# Designing a minibinder against a VOC family protein

The target is a VOC family protein from Georgenia.

Target sequence: MTVPATLDHLLWAVPDLADGVAHLAGLTGVEAVRGGSHPGLGTANHLLALDLPGTTGPRRTYLEVIGPDPEQGLPADRVGLGVGHVREPSLHTWAVRPADLDETVRDAAAAGIDVGEVRATERTTPDGRLLRWRMTPGSAGIRPFLIDWRDTPHPAQGELPALTLLELSAEAPDAPAATRMLAALGAPLTVTAGPRALLRAVLDTPRGRVVLATA

Starting binder sequence: MDLPEDFKPYEVYIEVKYKGKVEKMKFTGYGKTAEELKEILLKYLKNAYDKLGDGNYEIKIKVEE

Modelled complex:
């Protein structure tokens, strides 16, 4: 298994957003496009779409380059998701899009896996459309957060340049436990034993193959 | 969630009137206090709408819990 069918997006965390976007563009040959900001969390992002081999139809997977937002000016220890403590670019966390978010959360809880409380976001656009989406809280590591876009257009379907994601995998000190946890979340990965938890993504890019990993 | 220890979750409500139209958002935000989070959000939103530079806007922010 190369990439889980439920993969929604990967988070590439960088210490400085402008430098991180430029560095990734140098590695891959593709520049991530400005997405937005996370008011009150102190982060902002740029986006790239991810194409998955052997799939057709609308894009539903993307790479988020995330870093401290200089417009918010928060101290490093106040920036959300632990992004203020990132000292070098890192594959920080990821998200999956289960078919039924509430069912997945209940089943995970029954298996002893706490993904946190589901949080809802609503937006009424200037033209009167109501957009809603739901997700569990994110955290650094190999456990993904869960997202349900509901009636919100998927970010990967915007006007984004793309890279191809060939493989996503993980290492963990207890690889069997990590494998069971990921399977219970509908997010199966190949997990190998290693001294620490990390994610690894292999991309096919205009500049050749690029490996992104937890730093 | 990897947030600073003294950050708390709040329910945030934002309404912006701009060029005769209304946009609303409701989401969970995080901060030390409701007052600080409101100030950060207001500063960010004012800066964003000031950069547009082509009309009056009105921002209402409510932060609770």

All structures and binding effects described here are inferred by computation, and none has been measured.

## Strand 2, the N-terminal loop and helix 1

What does E23Y+Y30D, a pair of mutations in the binder's second strand, do to the starting design? Predicted binding is far weaker, and the starting design remains the incumbent, the best so far. The binder's Glu23 forms a salt bridge with the target's Arg123 and rests against Thr125 and Pro126, while its Tyr30 lies against the target's Leu41. The variant cannot be placed reliably on the target, so its contacts are unknown, and this step cannot assign the loss to either mutation.

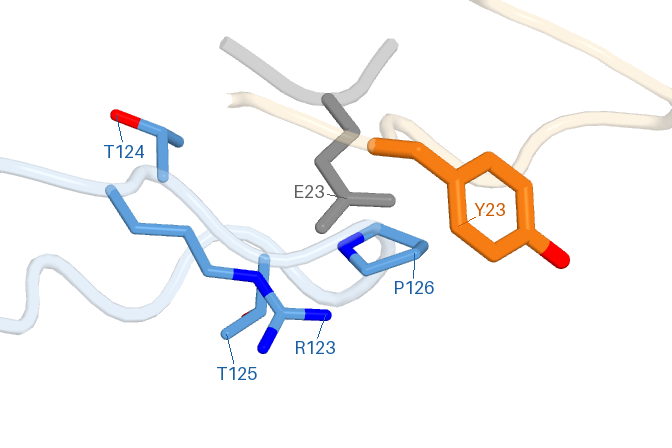
E23Y, with the variant laid onto the earlier pose near the target's Arg123, Thr124, Thr125 and Pro126; the old side chain is gray, the new one orange and the target's residues blue. Each close-up shows one of several predicted models, with close polar atoms joined by dashes; the text goes by what most predictions agree on, which may be fewer bonds.

How does L3F, in the binder's N-terminal loop, compare? The modelled interaction gets stronger, and this variant becomes the incumbent. Leu3 meets only the target's Gly80, whereas Phe3 also reaches the target's Leu41, Arg78 and Val79. A broad ring probably covers this patch better, since glycine leaves the backbone exposed and the neighboring side chains offer nonpolar surface. The gain comes even though the binder's Pro4 and Asp6 lose their contacts with Arg78, including a salt bridge, and its Tyr30 eases away from the target's Leu41.

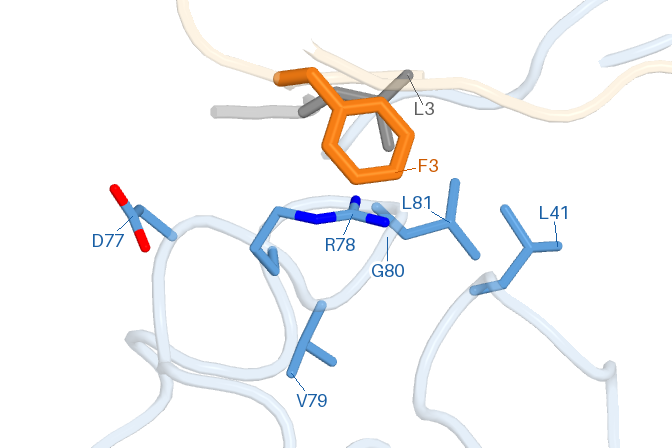
L3F beside the target's Leu41 and the stretch from Asp77 to Leu81.

What happens with K51L, in the binder's first helix? Computed binding goes down, so the mutation is dropped. Lys51 makes a salt bridge with the target's Glu71, but Leu51 finds no lasting partner. An uncharged side chain cannot pair with a carboxylate, which plausibly accounts for the loss.

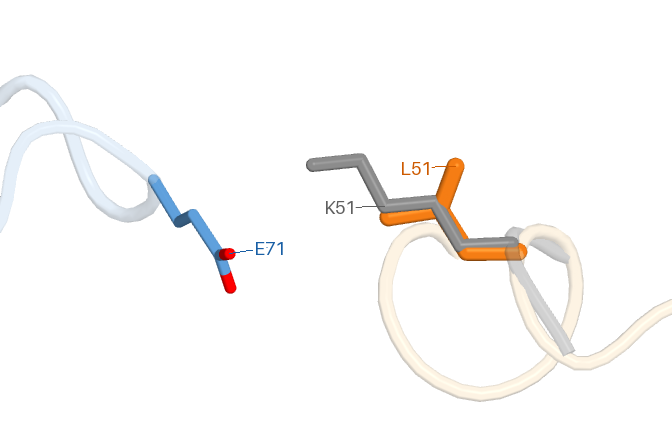
K51L near the target's Glu71.

## The strand edge and the loop contacts

How does the incumbent respond to K26L+Y30Q, both in strand 2? The variant is far inferior by the score and is set aside. The binder's Lys26 lies against the target's Glu122, and their backbones are hydrogen bonded, while its Tyr30 only grazes the target's Leu41 and Arg119. Leucine could in principle keep the backbone bonding, though it gives up a positive charge next to an acid. With no dependable model of the new complex, the two effects cannot be separated here.

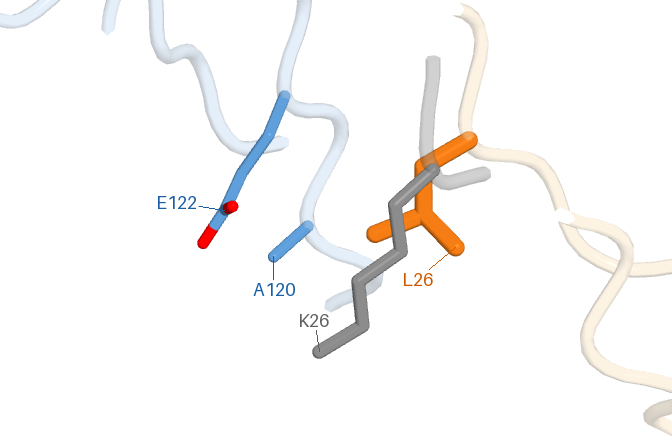
K26L, with the variant laid onto the earlier pose beside the target's Ala120 and Glu122.

What comes of D2Y+F7L+I40L, two mutations in the N-terminal loop and one in helix 1? Predicted binding is weaker, and the incumbent stays. The binder's Asp2 touches the target's Leu81 and Ser139 and hydrogen bonds to the backbone of Ala140. Tyr2 keeps Leu81 and lies against Gly82, but gives up the other two contacts. The binder's Leu7 meets the target's Arg78 just as Phe7 does. Its Ile40 sits against the target's Leu74, whereas Leu40 merely brushes Arg78. Losing that nonpolar contact may matter, but the step isolates none of the mutations.

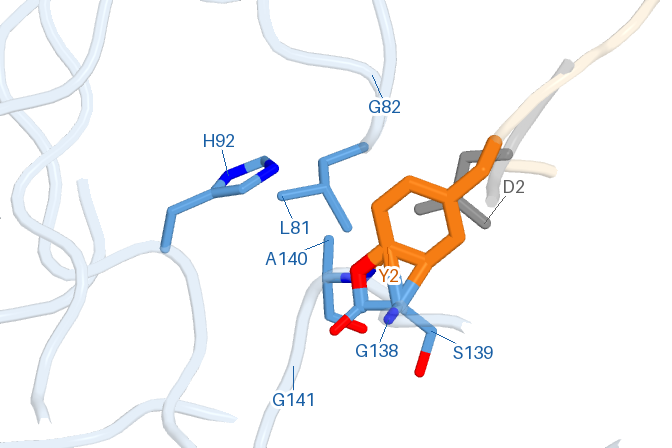
D2Y among the target's Leu81, Gly82, His92 and Gly138 to Gly141.

Where does V22I+E23Y+K26E, all along strand 2, leave the design? The modelled interaction gets much weaker, and nothing is carried forward. In the incumbent, Val22 skims the target's Thr124 to Pro126, Glu23 pairs with its Arg123, and Lys26 lies against its Glu122. The variant has no trustworthy placement. Glu26 would put a negative charge beside the target's Glu122, so repulsion is one possible cause, although the other mutations may contribute.

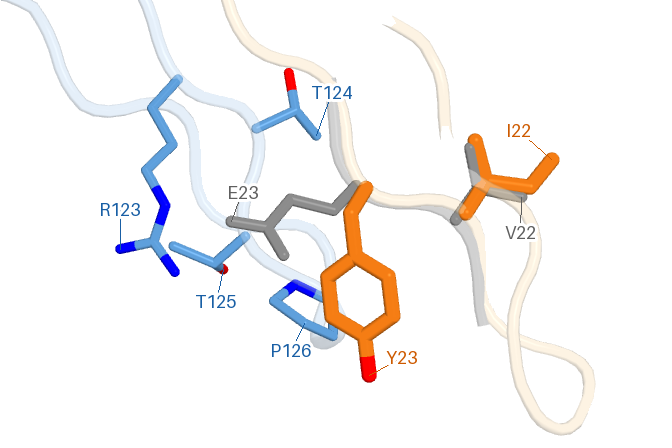
E23Y and V22I, with the variant laid onto the earlier pose along the target's Arg123 to Pro126.

What is the effect of D2H+F3L+E23K, spanning the loop and strand 2? Computed binding falls steeply, and the incumbent is unchanged. The mutations remove the Asp2 side chain from beside the target's Ser139 and Ala140, reverse the earlier gain at position 3, and put a positive charge where Glu23 pairs with the target's Arg123. No clear binding pose emerges. The starting design has a pose with Leu3, so that reversal is unlikely to be the whole explanation.

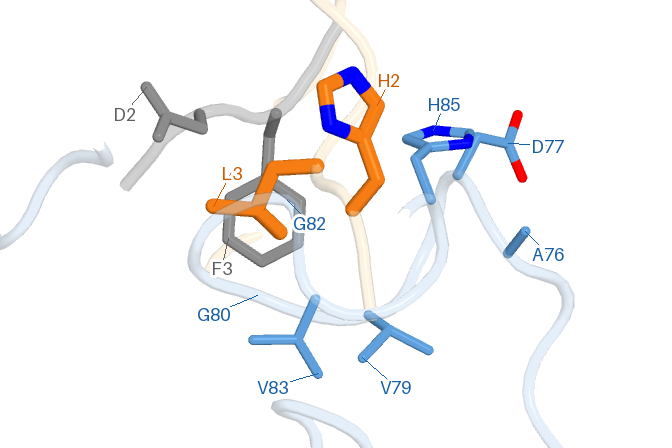
D2H and F3L, with the variant laid onto the earlier pose near the target's Asp77, Val79, Gly80, Gly82 and His85.

What does Y30Q do on its own? Predicted binding is much weaker, the complex can no longer be modelled with confidence, and Tyr30 is retained. Its faint contacts with the target's Leu41 and Arg119 do not explain so large an effect. The aromatic ring may instead support the binder's own fold or position its interface residues. Because this mutation is enough by itself, the result of K26L+Y30Q says little about Leu26, and Y30D becomes a plausible culprit in the first step.

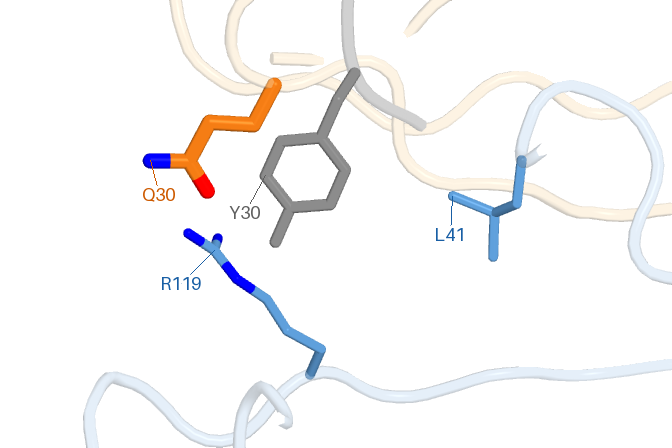
Y30Q, with the variant laid onto the earlier pose near the target's Leu41 and Arg119.

## The helix face and its surroundings

How does the design fare with P9T+L41S, in strand 1 and helix 1? It is greatly inferior by the score, so neither mutation is kept. The binder's Pro9 rests on the target's Arg119, and the binder's Leu41 on the target's Pro39. The variant's position on the target is uncertain. A small, polar serine would cover a proline ring poorly, and threonine would loosen a backbone that proline restrains, so either could be responsible.

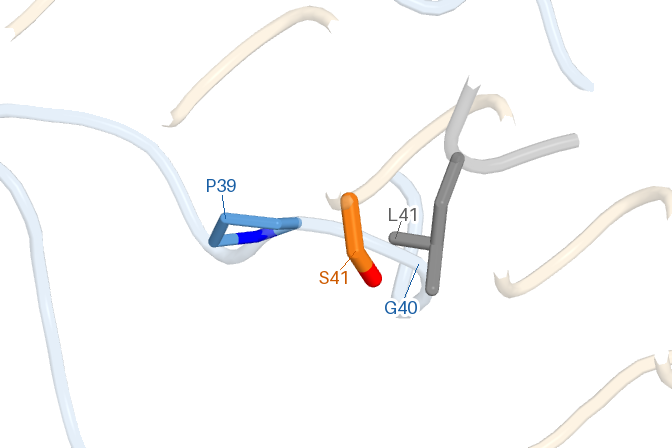
The binder's L41S beside the target's Pro39 and Gly40.

What follows from D2S+F3Y+E23K? The modelled interaction weakens sharply, and the incumbent holds. Ser2 is shorter than the aspartate that reaches the target's Ala140, Tyr3 adds a hydroxyl to a ring lying against the target's Leu41 and Val79, and Lys23 again faces its Arg123. No reliable pose shows how these changes are accommodated. Both variants with E23K lose heavily, which is consistent with charge repulsion, but both also alter positions 2 and 3.

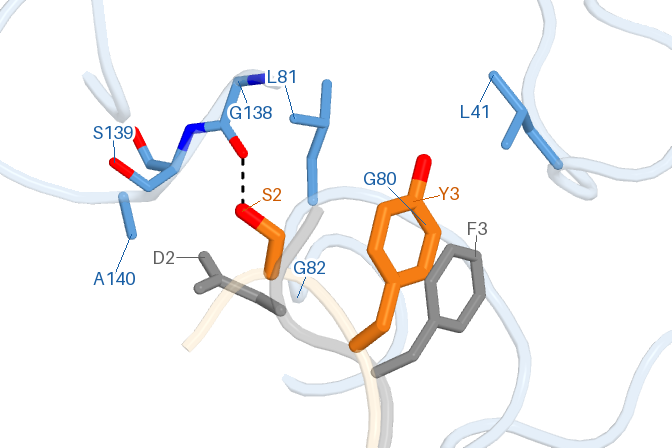
D2S and F3Y near the target's Leu41, Gly80 to Gly82 and Gly138 to Ala140.

What about E5S+L52K, in the N-terminal loop and helix 1? Computed binding goes up, and both mutations enter the new incumbent. Neither position touches the target consistently, before or after, so contacts do not explain the gain. The pair makes the binder's net charge more positive and may affect its conformation, but neither mutation can be credited alone.

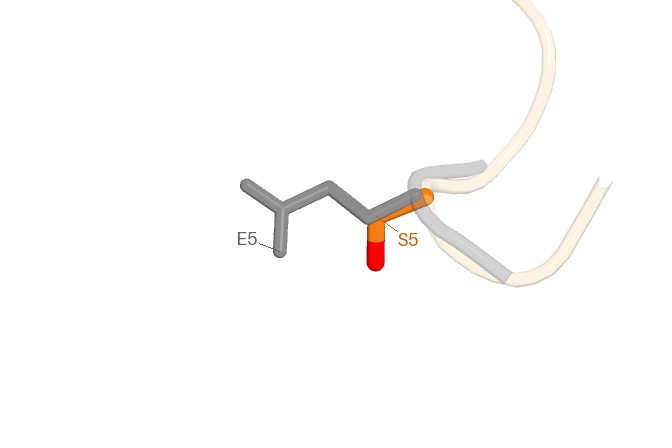
E5S, with no target residue close enough to be drawn.

How does F27P, within strand 2, turn out? Predicted binding drops a long way, and the mutation is discarded. The binder's Phe27 lies against the target's Thr121, while the proline variant yields no convincing pose. Proline lacks a backbone NH and fits poorly into a regular strand. It probably distorts the edge where the neighboring Lys26 bonds to the target's Glu122, or disturbs the binder's fold.

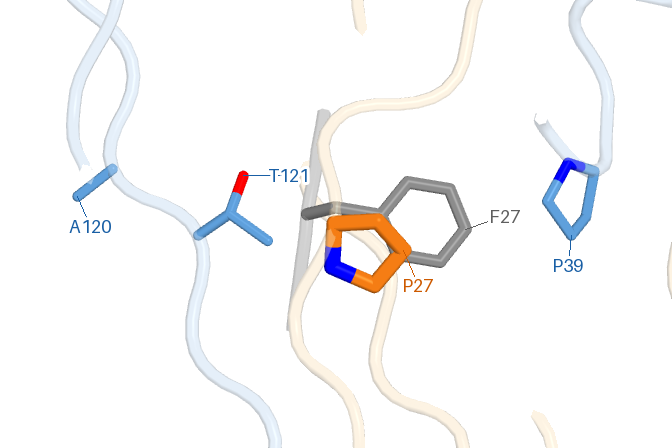
F27P near the target's Pro39, Ala120 and Thr121.

## Around the target's arginines and the binder's N-terminus

What does E23G+G31A+A48K, across strand 2 and helix 1, produce? The variant is superior by the score and takes over as the incumbent with all three mutations. Gly23 gives up the salt bridge with the target's Arg123 and the contact with Pro126, and only grazes Thr124. Ala31 lightly touches the target's Arg78, where Gly31 has no steady contact, and position 48 has none as either alanine or lysine. The binder's Phe27 also loses its contact with the target's Thr121, and its Asn47 loses a hydrogen bond to Glu71.

These contacts do not account for the improvement, and no single mutation can claim it. They do show that the Glu23 salt bridge is dispensable in this setting, so its loss alone is a poor explanation for the earlier results with tyrosine and lysine.

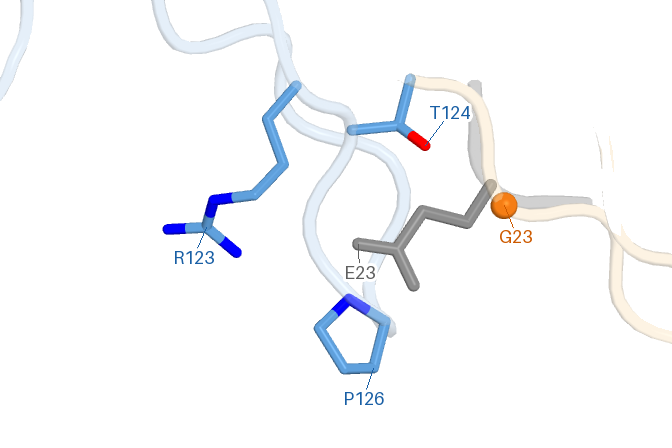
E23G beside the target's Arg123, Thr124 and Pro126.

How does P9D+K51D, in strand 1 and helix 1, measure up? The modelled interaction gets weaker, leaving the incumbent in place. The binder's Asp9 forms a salt bridge with the target's Arg119, against which Pro9 simply rests. However, Lys51 has a faint contact with the target's Glu71 that Asp51 lacks, and the binder's Tyr44 also parts from Glu71. An acid may be unwelcome near that glutamate, in keeping with the preference for lysine over leucine here, or the loss of proline may be costly. The new salt bridge does not make the pair an improvement.

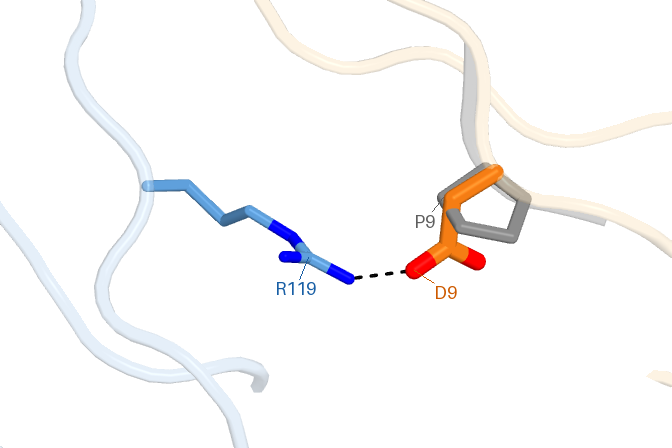
P9D beside the target's Arg119.

What does D2P do at the start of the chain? Computed binding stays about the same, and the incumbent keeps Asp2. Pro2 still lies against the target's Leu81 and makes a backbone hydrogen bond to it, but loses Ser139 and the bond to Ala140. The binder's Met1 gives up its own backbone bond to Leu81 and its packing on the target's Leu41 and Leu81, while the binder's Ile40 gains a contact with Arg78. The contacts seem to be redistributed at little net cost, suggesting that aspartate is not essential here.

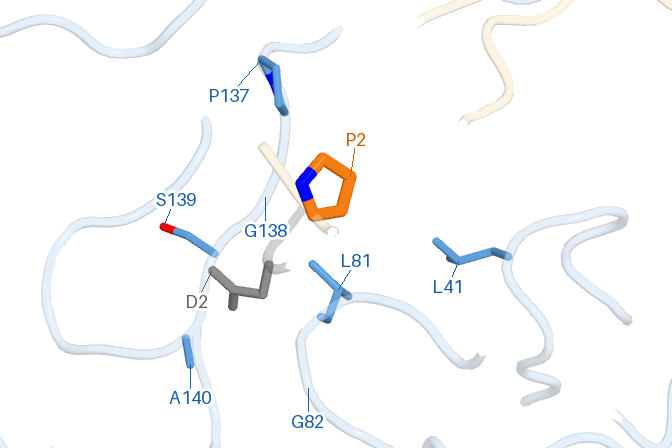
D2P among the target's Leu41, Leu81, Gly82 and Pro137 to Ala140.

## The complete interface

The best design overall carries L3F+E5S+E23G+G31A+A48K+L52K. Its predicted binding is far stronger than that of the starting design, and its interface is modelled with confidence.

Final binder sequence: MDFPSDFKPYEVYIEVKYKGKVGKMKFTGYAKTAEELKEILLKYLKNKYDKKGDGNYEIKIKVEE

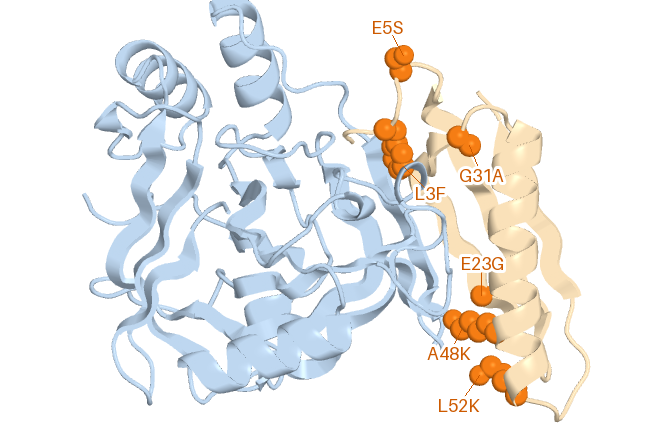
The whole final complex, with the target pale blue, the binder pale orange and the side chains that differ from the start as orange spheres.

In the binder's N-terminal loop, the predictions favor phenylalanine over leucine at position 3, covering the target's Leu41 and Arg78 to Gly80. This is the only gain traced to a single mutation. Nearby, the binder's Met1 meets the target's Leu41, Leu81, Pro137 and Gly138, and its Phe7 rests on Arg78. Position 2 accepts aspartate or proline.

Along the strands, they favor an intact edge, with the binder's Lys24 and Lys26 bonding through their backbones to the target's Thr124 and Glu122. The binder's Pro9 and Thr28 lie against the target's Arg119, and its Glu11 adds a salt bridge there. Position 23 can be as small as glycine, whereas position 30 is best left as tyrosine despite its slight contact.

On the helix, the favored design offers large, mostly nonpolar side chains: Ile40 for the target's Leu74, Leu41 for its Pro39, and Tyr44 for its Pro39, Glu71 and Gln72. The binder's Glu36 pairs with the target's Arg78, and lysine is preferred at position 51, near Glu71.

The predictions argue most clearly against proline at position 27, glutamine at 30 and leucine at 51. Tyrosine or lysine at 23, glutamate at 26 and serine at 41 also call for caution, although each appears only alongside other mutations.